An arginine-rich surface asks a binder to pair with charges that water already solvates well, while covering the nonpolar patches between them. This site on an acyl-CoA hydrolase from Actinomycetes posed that problem for a nanobody, across a helix and the neighbouring strands. All structures and binding effects here were predicted by a model, and experiments might show otherwise.

Target sequence: MAVMTAPSDTQLVLSQIMGNQHTNLLGTVHGGNIMKFVDDAAGAVSARFAQGPAVTAAMDEMLFLAPVRVGDVLTVKTQVNWAGRSSMEVGARVETTRWDDRTPPVHVATAFLVMVGVDESGRPRQVPTLEPVTEEEKRRFRAAQIRREHRLAQRAAIRDLGAGEASVERA

Starting nanobody: QVQLQESGGGLVQAGGSLRLSCKASGITLRSYLMTWYRQAPGKERELVALIDEVGTTYTVDSVKGRFTISRDNVQNTVYLEMNNLKPEDTAVYYCNAFDEFRDKEYWGQGTQVTVSS

This is the structural model for those sequences.
């Protein structure tokens, strides 16, 4: 029997309290630190699913819906939504709560990242199959396919303007 | 208390148009994967269209090019614009909100769409 991994089986959650080292002069957490935590979480979940190293190939635009402040617990919730031959899309939901956990979580951002499983030489390698089972997983999987189509179309359009960019291996 | 309220259904002649609305209270719709489903008499509920937290949309092939899903974050409302309606589009249309990390779905009560030939 083949072992089939569903998107919901991949979920991984990382949390960290925000300290003064993460802030600007206004006491809000710098967006670059939030993006780093997102990338760290996406790397962890994708490497676990891929059963080996994975690297970030792209991060879609990330819009911040709410500020993050010192004393907030920043939580990054991740799931592998889609996988091709060597590439994966990781969805990341960023939330905050107070350190005492008494208020409802605040949704700060949602981001989607393209991760690529790699071998010891850094070349793309085949990752396990991801098989959506529930309707919710299928909805996320289909949305990831649409985002992938948009990313590929954008790269093709830029390449037609004469940019000599290296191609990313496709699954 | 979370509530999703659909509106905008009704009776329309084939070839006509309707715009369905799903207004939410108790949640912010842009924080959820939003889906329109429909259920015709004697049939299973089926996905029609979705819009996710970053605005990615999908519509099923049977309504592609005829239906458009959109979201107004200020009004906290999701829309389904339905054009060139056909009798087979007759169904109760339901709005759904989902966040997989909370393992909870919210459903509206539905709005009837009836397309006469």
């Amino acid at each position: 029997m083949a072992v089939m991994t569903a998107p919901s089986d991949t979920q991984l959650v990382l949390s960290q309290i925000m300290g003064n080292q993460h802030t600007n002069l206004l006491g809000t957490v710098h967006g670059g630190n939030i993006m780093k935590f997102v990338d760290d979480a996406a790397g962890a979940v994708s490497a676990r699913f891929a059963q080996g190293p994975a690297v970030t190939a792209a991060m879609d635009e990330m819009l911040f819906l709410a500020p993050v402040r010192v004393g907030d617990v920043l939580t990054v919730k991740t799931q592998v939504n889609w996988a091709g031959r060597s590439s994966m899309e990781v969805g990341a939901r960023v939330e905050t709560t107070r350190w005492d956990d008494r208020t409802p979580p605040v949704h700060v951002a949602t981001a989607f990242l393209v991760m690529v499983g790699v071998d010891e030489s850094g070349r793309p390698r085949q990752v396990p199959t991801l098989e959506p089972v529930t309707e919710e997983e299928k909805r996320r999987f289909r949305a990831a396919q649409i985002r992938r189509e948009h990313r590929l179309a954008q790269r093709a359009a830029i390449r037609d303007l004469g940019a000599g960019e290296a191609s990313v291996e496709r699954a | 208390q979370v509530q999703l309220q659909e509106s905008g259904g009704g009776l329309v002649q084939a070839g006509g148009s309707l715009r369905l609305s799903c207004k939410a209270s108790g949640i912010t719709l842009r924080s959820y994967l939003m889906t329109w489903y429909r259920q015709a008499p004697g049939k299973e509920r089926e996905l029609v269209a979705l819009i996710d937290e970053v605005g990615t949309t999908y519509t099923v092939d049977s309504v592609k090019g005829r239906f458009t899903i959109s979201r107004d974050n200020v009004q906290n409302t999701v829309y389904l614009e339905m054009n060139n309606l056909k009798p087979e589009d007759t169904a109760v249309y339901y709005c759904n909100a989902f966040d997989e990390f909370r393992d909870k779905e919210y459903w509206g009560q539905g709005t009837q769409v009836t397309v006469s030939s």

Numbering is sequential along each chain, not by an antibody scheme. Each candidate was made from, and compared with, the best nanobody so far, called the template.

## Candidate 1: E53P

E53P in CDR2 increased predicted affinity and became the template. Proline kept the glutamate's packing on target T110 but gave up its salt bridge to target R140. Elsewhere, binder T56 reached target H150, binder F98 met target R139, and binder E100 gained a backbone hydrogen bond with target Q79, while CDR1 lost some contacts. A stiffer loop may have favoured this rearrangement.

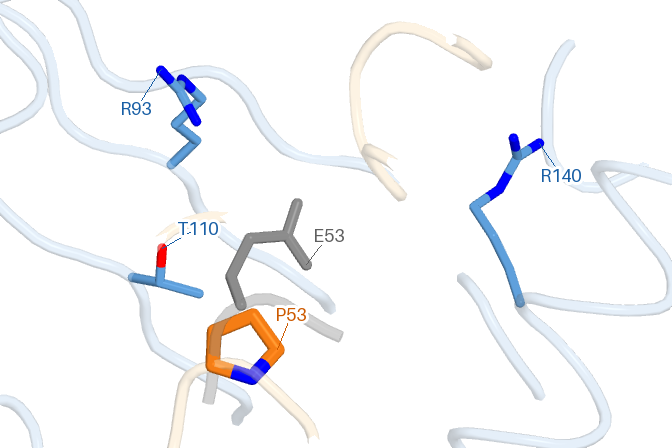
E53P, with the old side chain in gray, the new one in orange, and target R93, T110 and R140 in blue. Each close-up shows one of several predicted models, with close polar atoms joined by dashes; some don't hold up in repeat predictions, and the text doesn't count them.

## Candidate 2: L50E

With L50E in CDR2, the design scored far below the template. Leucine had rested against target I146, whereas the mutant could not be placed reliably. Burying a carboxylate beside isoleucine was probably costly, despite the site's arginines.

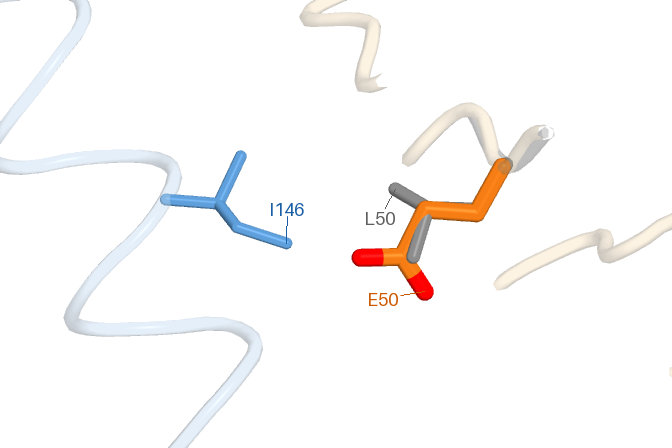
L50E overlaid on the template's pose, beside target I146.

## Candidate 3: Y58R

Predicted affinity decreased sharply with Y58R in CDR2. Arginine still lay against target I146, as tyrosine had, and added a salt bridge to target E149. The contacts did not explain the drop, though an aromatic ring may cover isoleucine better than a flexible, charged chain.

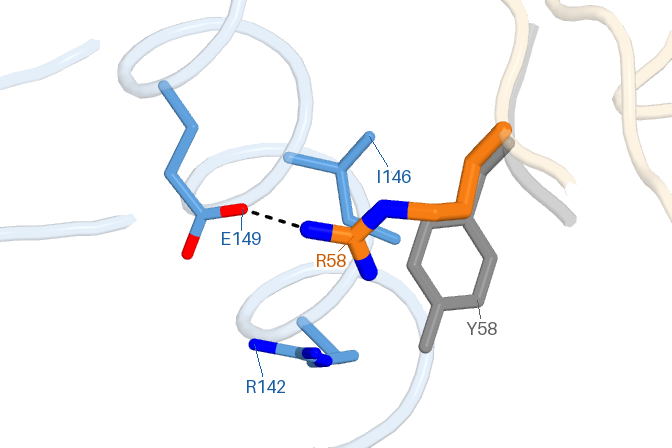
Y58R with target R142, I146 and E149.

## Candidate 4: L33F/T56S/Y58L

L33F/T56S/Y58L scored far below the template and had no dependable binding mode. Previously, L33 in CDR1 had grazed target A143, binder T56 had lain against target R147 and H150, and binder Y58 had covered target I146. This candidate alone could not separate the mutations' effects.

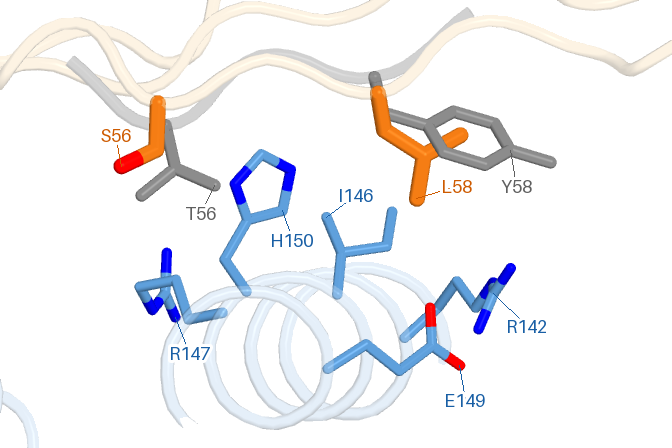
T56S and Y58L on the template's pose, with target R142, I146, R147, E149 and H150.

## Candidate 5: L33F

L33F by itself also decreased predicted affinity greatly. Leucine had hardly reached target A143, yet phenylalanine left the complex uncertain, suggesting too little room for a ring. This mutation could account for the previous result, so T56S and Y58L remained unjudged.

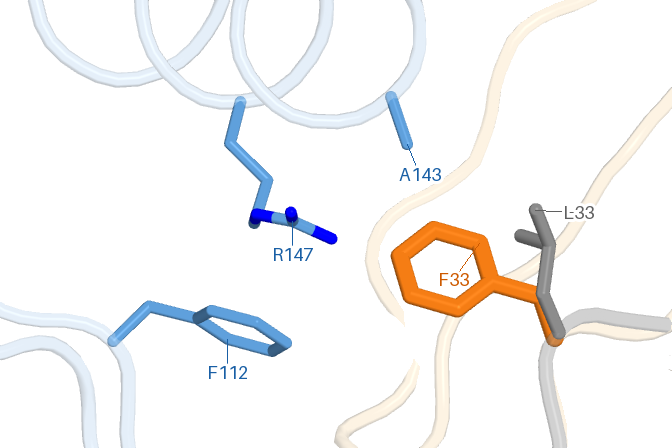
L33F on the template's pose, near target F112, A143 and R147.

## Candidate 6: P53K/V54W/F98G

The combination P53K/V54W/F98G scored far below the template. Binder P53 and V54 had touched target T110 and F112, respectively, and F98 in CDR3 had leaned on target E136 and R139. No reliable placement emerged, perhaps because of added bulk in CDR2, the missing CDR3 ring, or both.

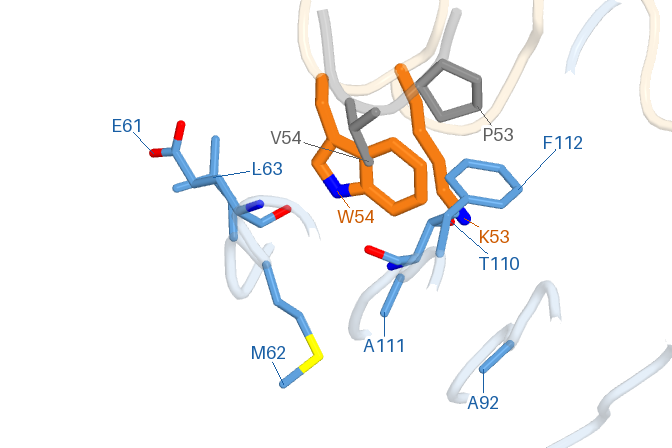
P53K and V54W on the template's pose, among target residues including E61, T110 and F112.

## Candidate 7: R30S

R30S in CDR1 left predicted affinity about unchanged and was not kept. Serine lost most of arginine's contact with target L65, while binder T56 picked up target I146. The arginine's contact probably contributed little.

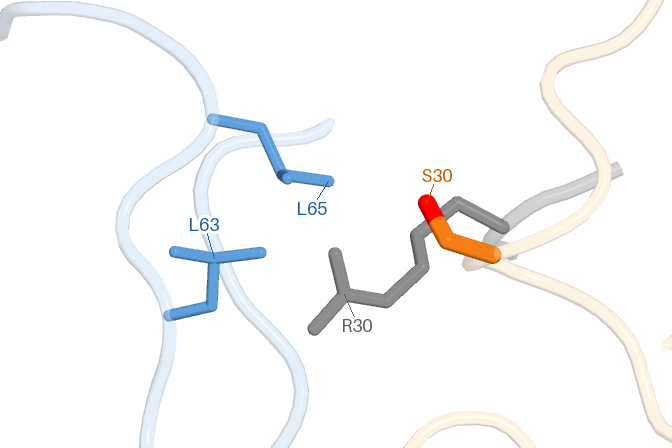
R30S beside target L63 and L65.

## Candidate 8: F101Y

F101Y in CDR3 brought a large decrease in predicted affinity. Phenylalanine had sat against target G91, A92, R93 and T110, with a backbone hydrogen bond to target K77. Tyrosine met target F112 instead, the nanobody shifted, and binder D52 lost its salt bridge to target R147. The snug site on the strands apparently could not accommodate an added hydroxyl.

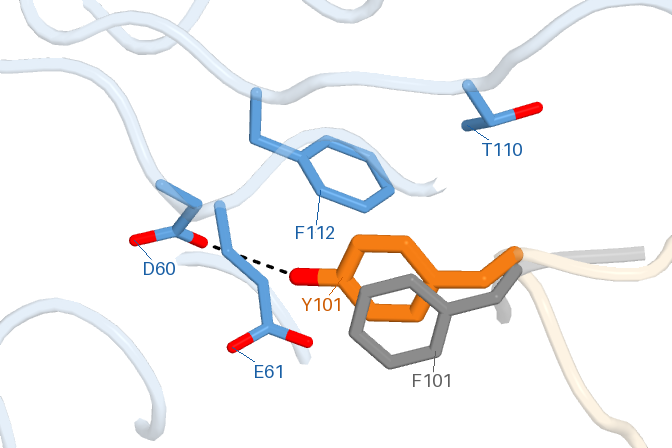
F101Y with the template overlaid on the new pose, near target D60, E61, T110 and F112.

## Candidate 9: F98Q

The F98Q candidate scored far below the template, and its position on the target was uncertain. Phenylalanine had lain against target E136 and R139. Such charged residues also offer hydrocarbon stems, which a broad ring probably covered better than a polar amide could.

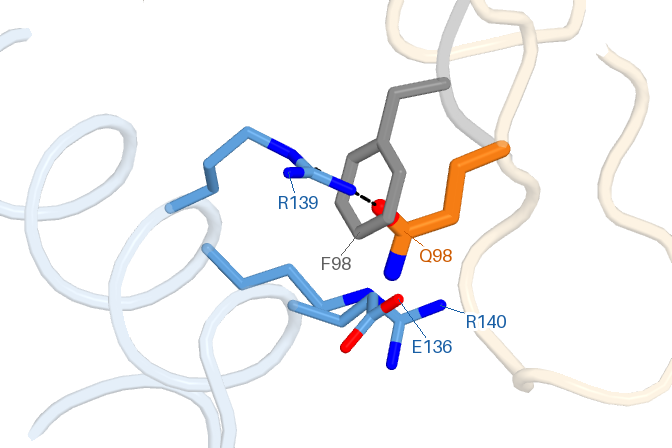
F98Q with target E136, R139 and R140.

## Candidate 10: V54I/T56V/D103G

Predicted affinity increased with V54I/T56V/D103G, and these mutations joined E53P in the template. The longer isoleucine kept target F112 and also reached target D60 and R147. Valine, shaped like threonine but nonpolar, preserved the packing on target R147 and H150. Glycine in CDR3 largely withdrew from target E136 and gave up a salt bridge to target R140. Better nonpolar coverage or a freer loop may have helped, but no mutation was tested alone.

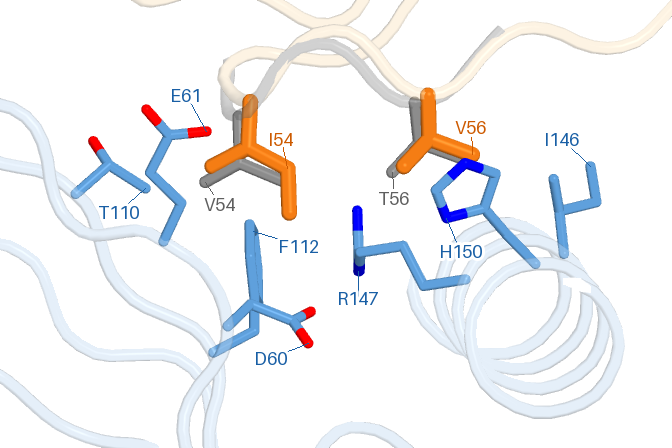
V54I and T56V among target residues including D60, F112, R147 and H150.

## Candidate 11: Y58F/R102D/E105D

Y58F/R102D/E105D scored about level with the new template, which stayed. Phenylalanine retained the contact with target I146, suggesting that the tyrosine hydroxyl was dispensable, and binder D105 preserved the salt bridge to target R139. R102D removed a positive charge from beside target R93, with no net benefit in this combination.

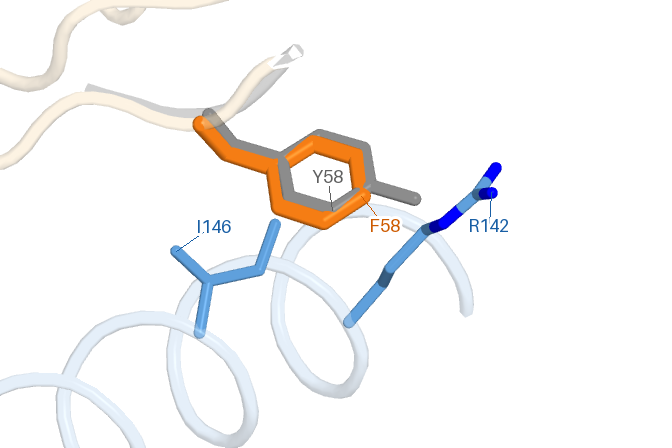
Y58F next to target R142 and I146.

## Candidate 12: T28P

T28P in CDR1 made no appreciable difference to predicted affinity and was not carried forward. Neither residue touched the target consistently, which may explain the tolerance, although binder I54 lost its contact with target R147.

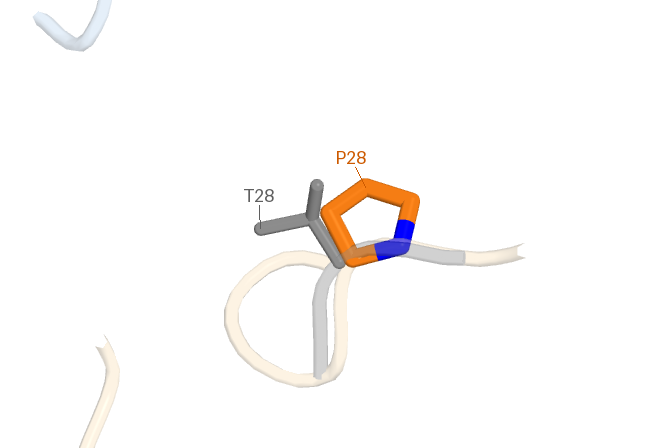
T28P, with no target residue close enough to draw.

## Candidate 13: D52Y/N96D/R102Y

With D52Y/N96D/R102Y, predicted affinity decreased steeply and no credible complex emerged. In the template, binder D52 had formed a salt bridge with target R147, binder N96 had hydrogen-bonded to target R139, and binder R102 had sat near target R93. Replacing a compact, paired acid with a bulky ring was one plausible cause.

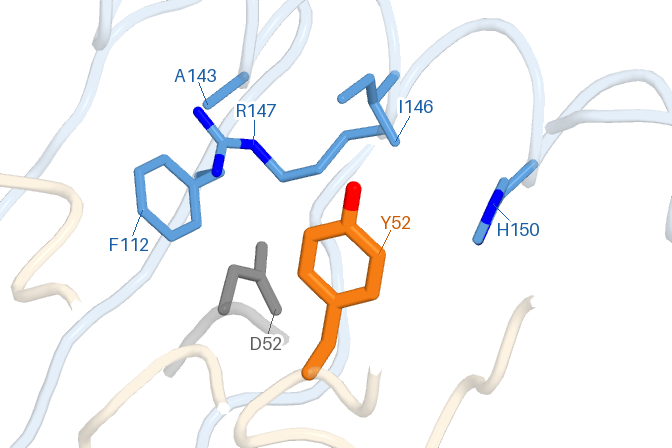
D52Y with target F112, A143, I146, R147 and H150.

## Candidate 14: D52N/D99S/R102H

D52N/D99S/R102H scored far below the template and could not be positioned with confidence. Asparagine kept aspartate's size but lacked the charge that had paired with target R147. Binder D99 had only brushed target R93, and binder R102 had placed a like charge near it. Together with the previous candidate, this suggested a need for the acid at binder position 52, without isolating it.

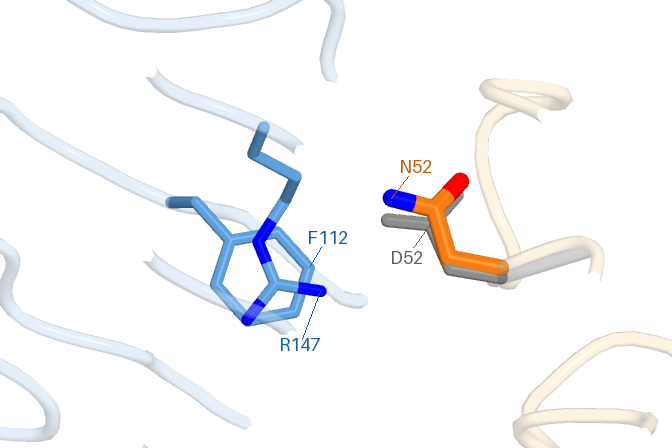
D52N on the template's pose, beside target F112 and R147.

## Candidate 15: F101V

F101V decreased predicted affinity by a wide margin. Valine retained target A92 and R93 and touched target K77, but lost the ring's contacts with target Q79, G91, T110 and F112. The backbone hydrogen bond between binder E100 and target Q79 also disappeared. With the tyrosine result, this implied a need for both the size and the nonpolar edge of phenylalanine.

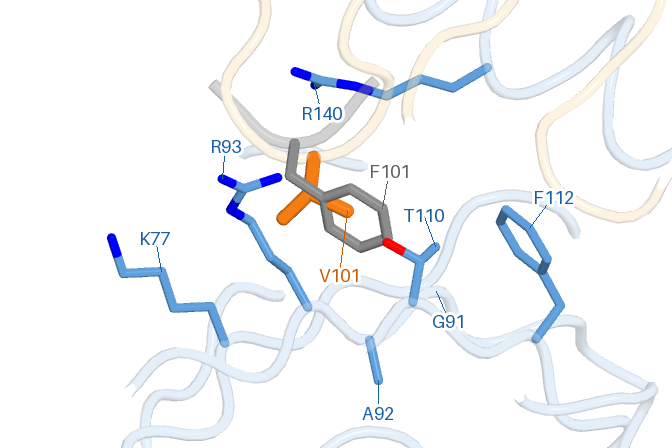
F101V among target residues including K77, G91, A92, R93, T110 and F112.

## Candidate 16: L33Y

L33Y scored far below the template. Leucine had only skimmed target R139 and A143, but tyrosine, like phenylalanine before it, left the binding mode unresolved. Either ring may have crowded the target helix or the nanobody's own loops.

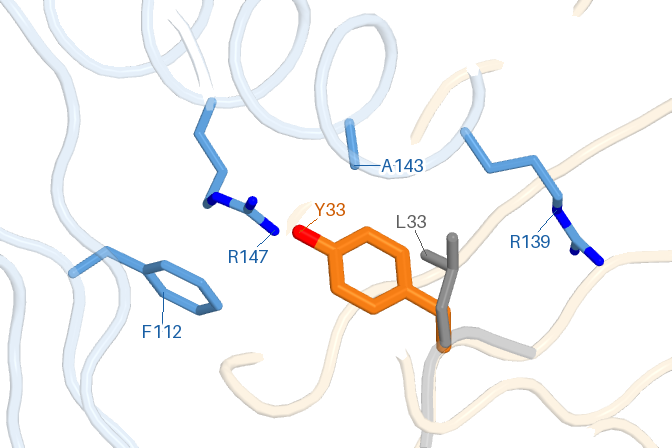
L33Y on the template's pose, near target F112, R139, A143 and R147.

## Candidate 17: R30V

Predicted affinity held roughly steady with R30V, and the template was retained. Valine touched target L65, as arginine had. Since serine had also been tolerated, neither charge nor length seemed important here.

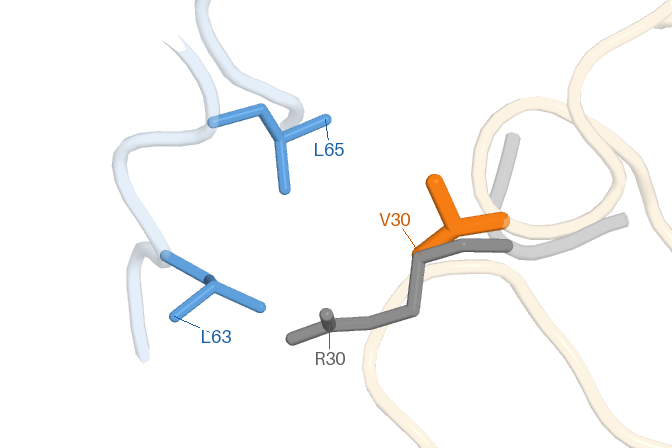
R30V beside target L63 and L65.

## What the predictions favoured

The best design was candidate 10, which carried E53P/V54I/T56V/D103G, scored above the starting nanobody and had a confidently modelled interface.

Final sequence: QVQLQESGGGLVQAGGSLRLSCKASGITLRSYLMTWYRQAPGKERELVALIDPIGVTYTVDSVKGRFTISRDNVQNTVYLEMNNLKPEDTAVYYCNAFDEFRGKEYWGQGTQVTVSS

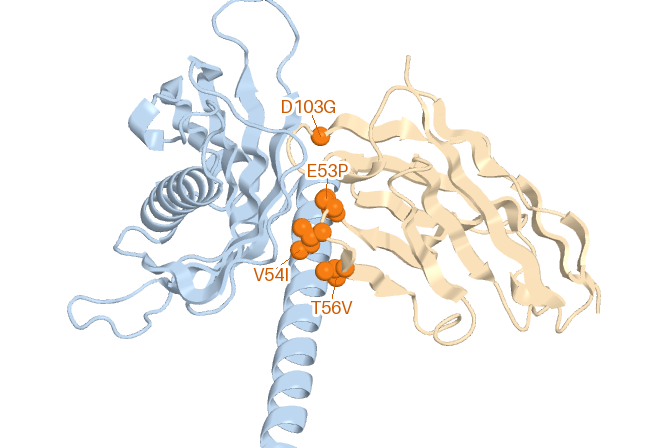
The final complex, with the target in pale blue, the nanobody in pale orange and the mutated side chains as orange spheres.

The predictions favoured well-fitted nonpolar side chains on this charged surface: binder F101 on the target strands around G91 to R93, binder F98 against target E136 and R139, and binder L50 plus an aromatic residue at 58 over target I146. In CDR2, they preferred proline at 53 and, as a set with glycine at 103 in CDR3, isoleucine at 54 and valine at 56.

The favoured designs also kept polar partners for the arginines: binder D52 for target R147, and binder T35, N96 and an acid at 105 for target R139. Binder positions 28 and 30 tolerated the changes tried.

On the nanobody, the predictions argued against rings at 33, glutamate at 50, arginine at 58, glutamine at 98, tyrosine or valine at 101, and probably loss of the acid at 52. Salt bridges alone were a poor guide, since both increases in predicted affinity came as one was given up, while Y58R added one and scored far below its template.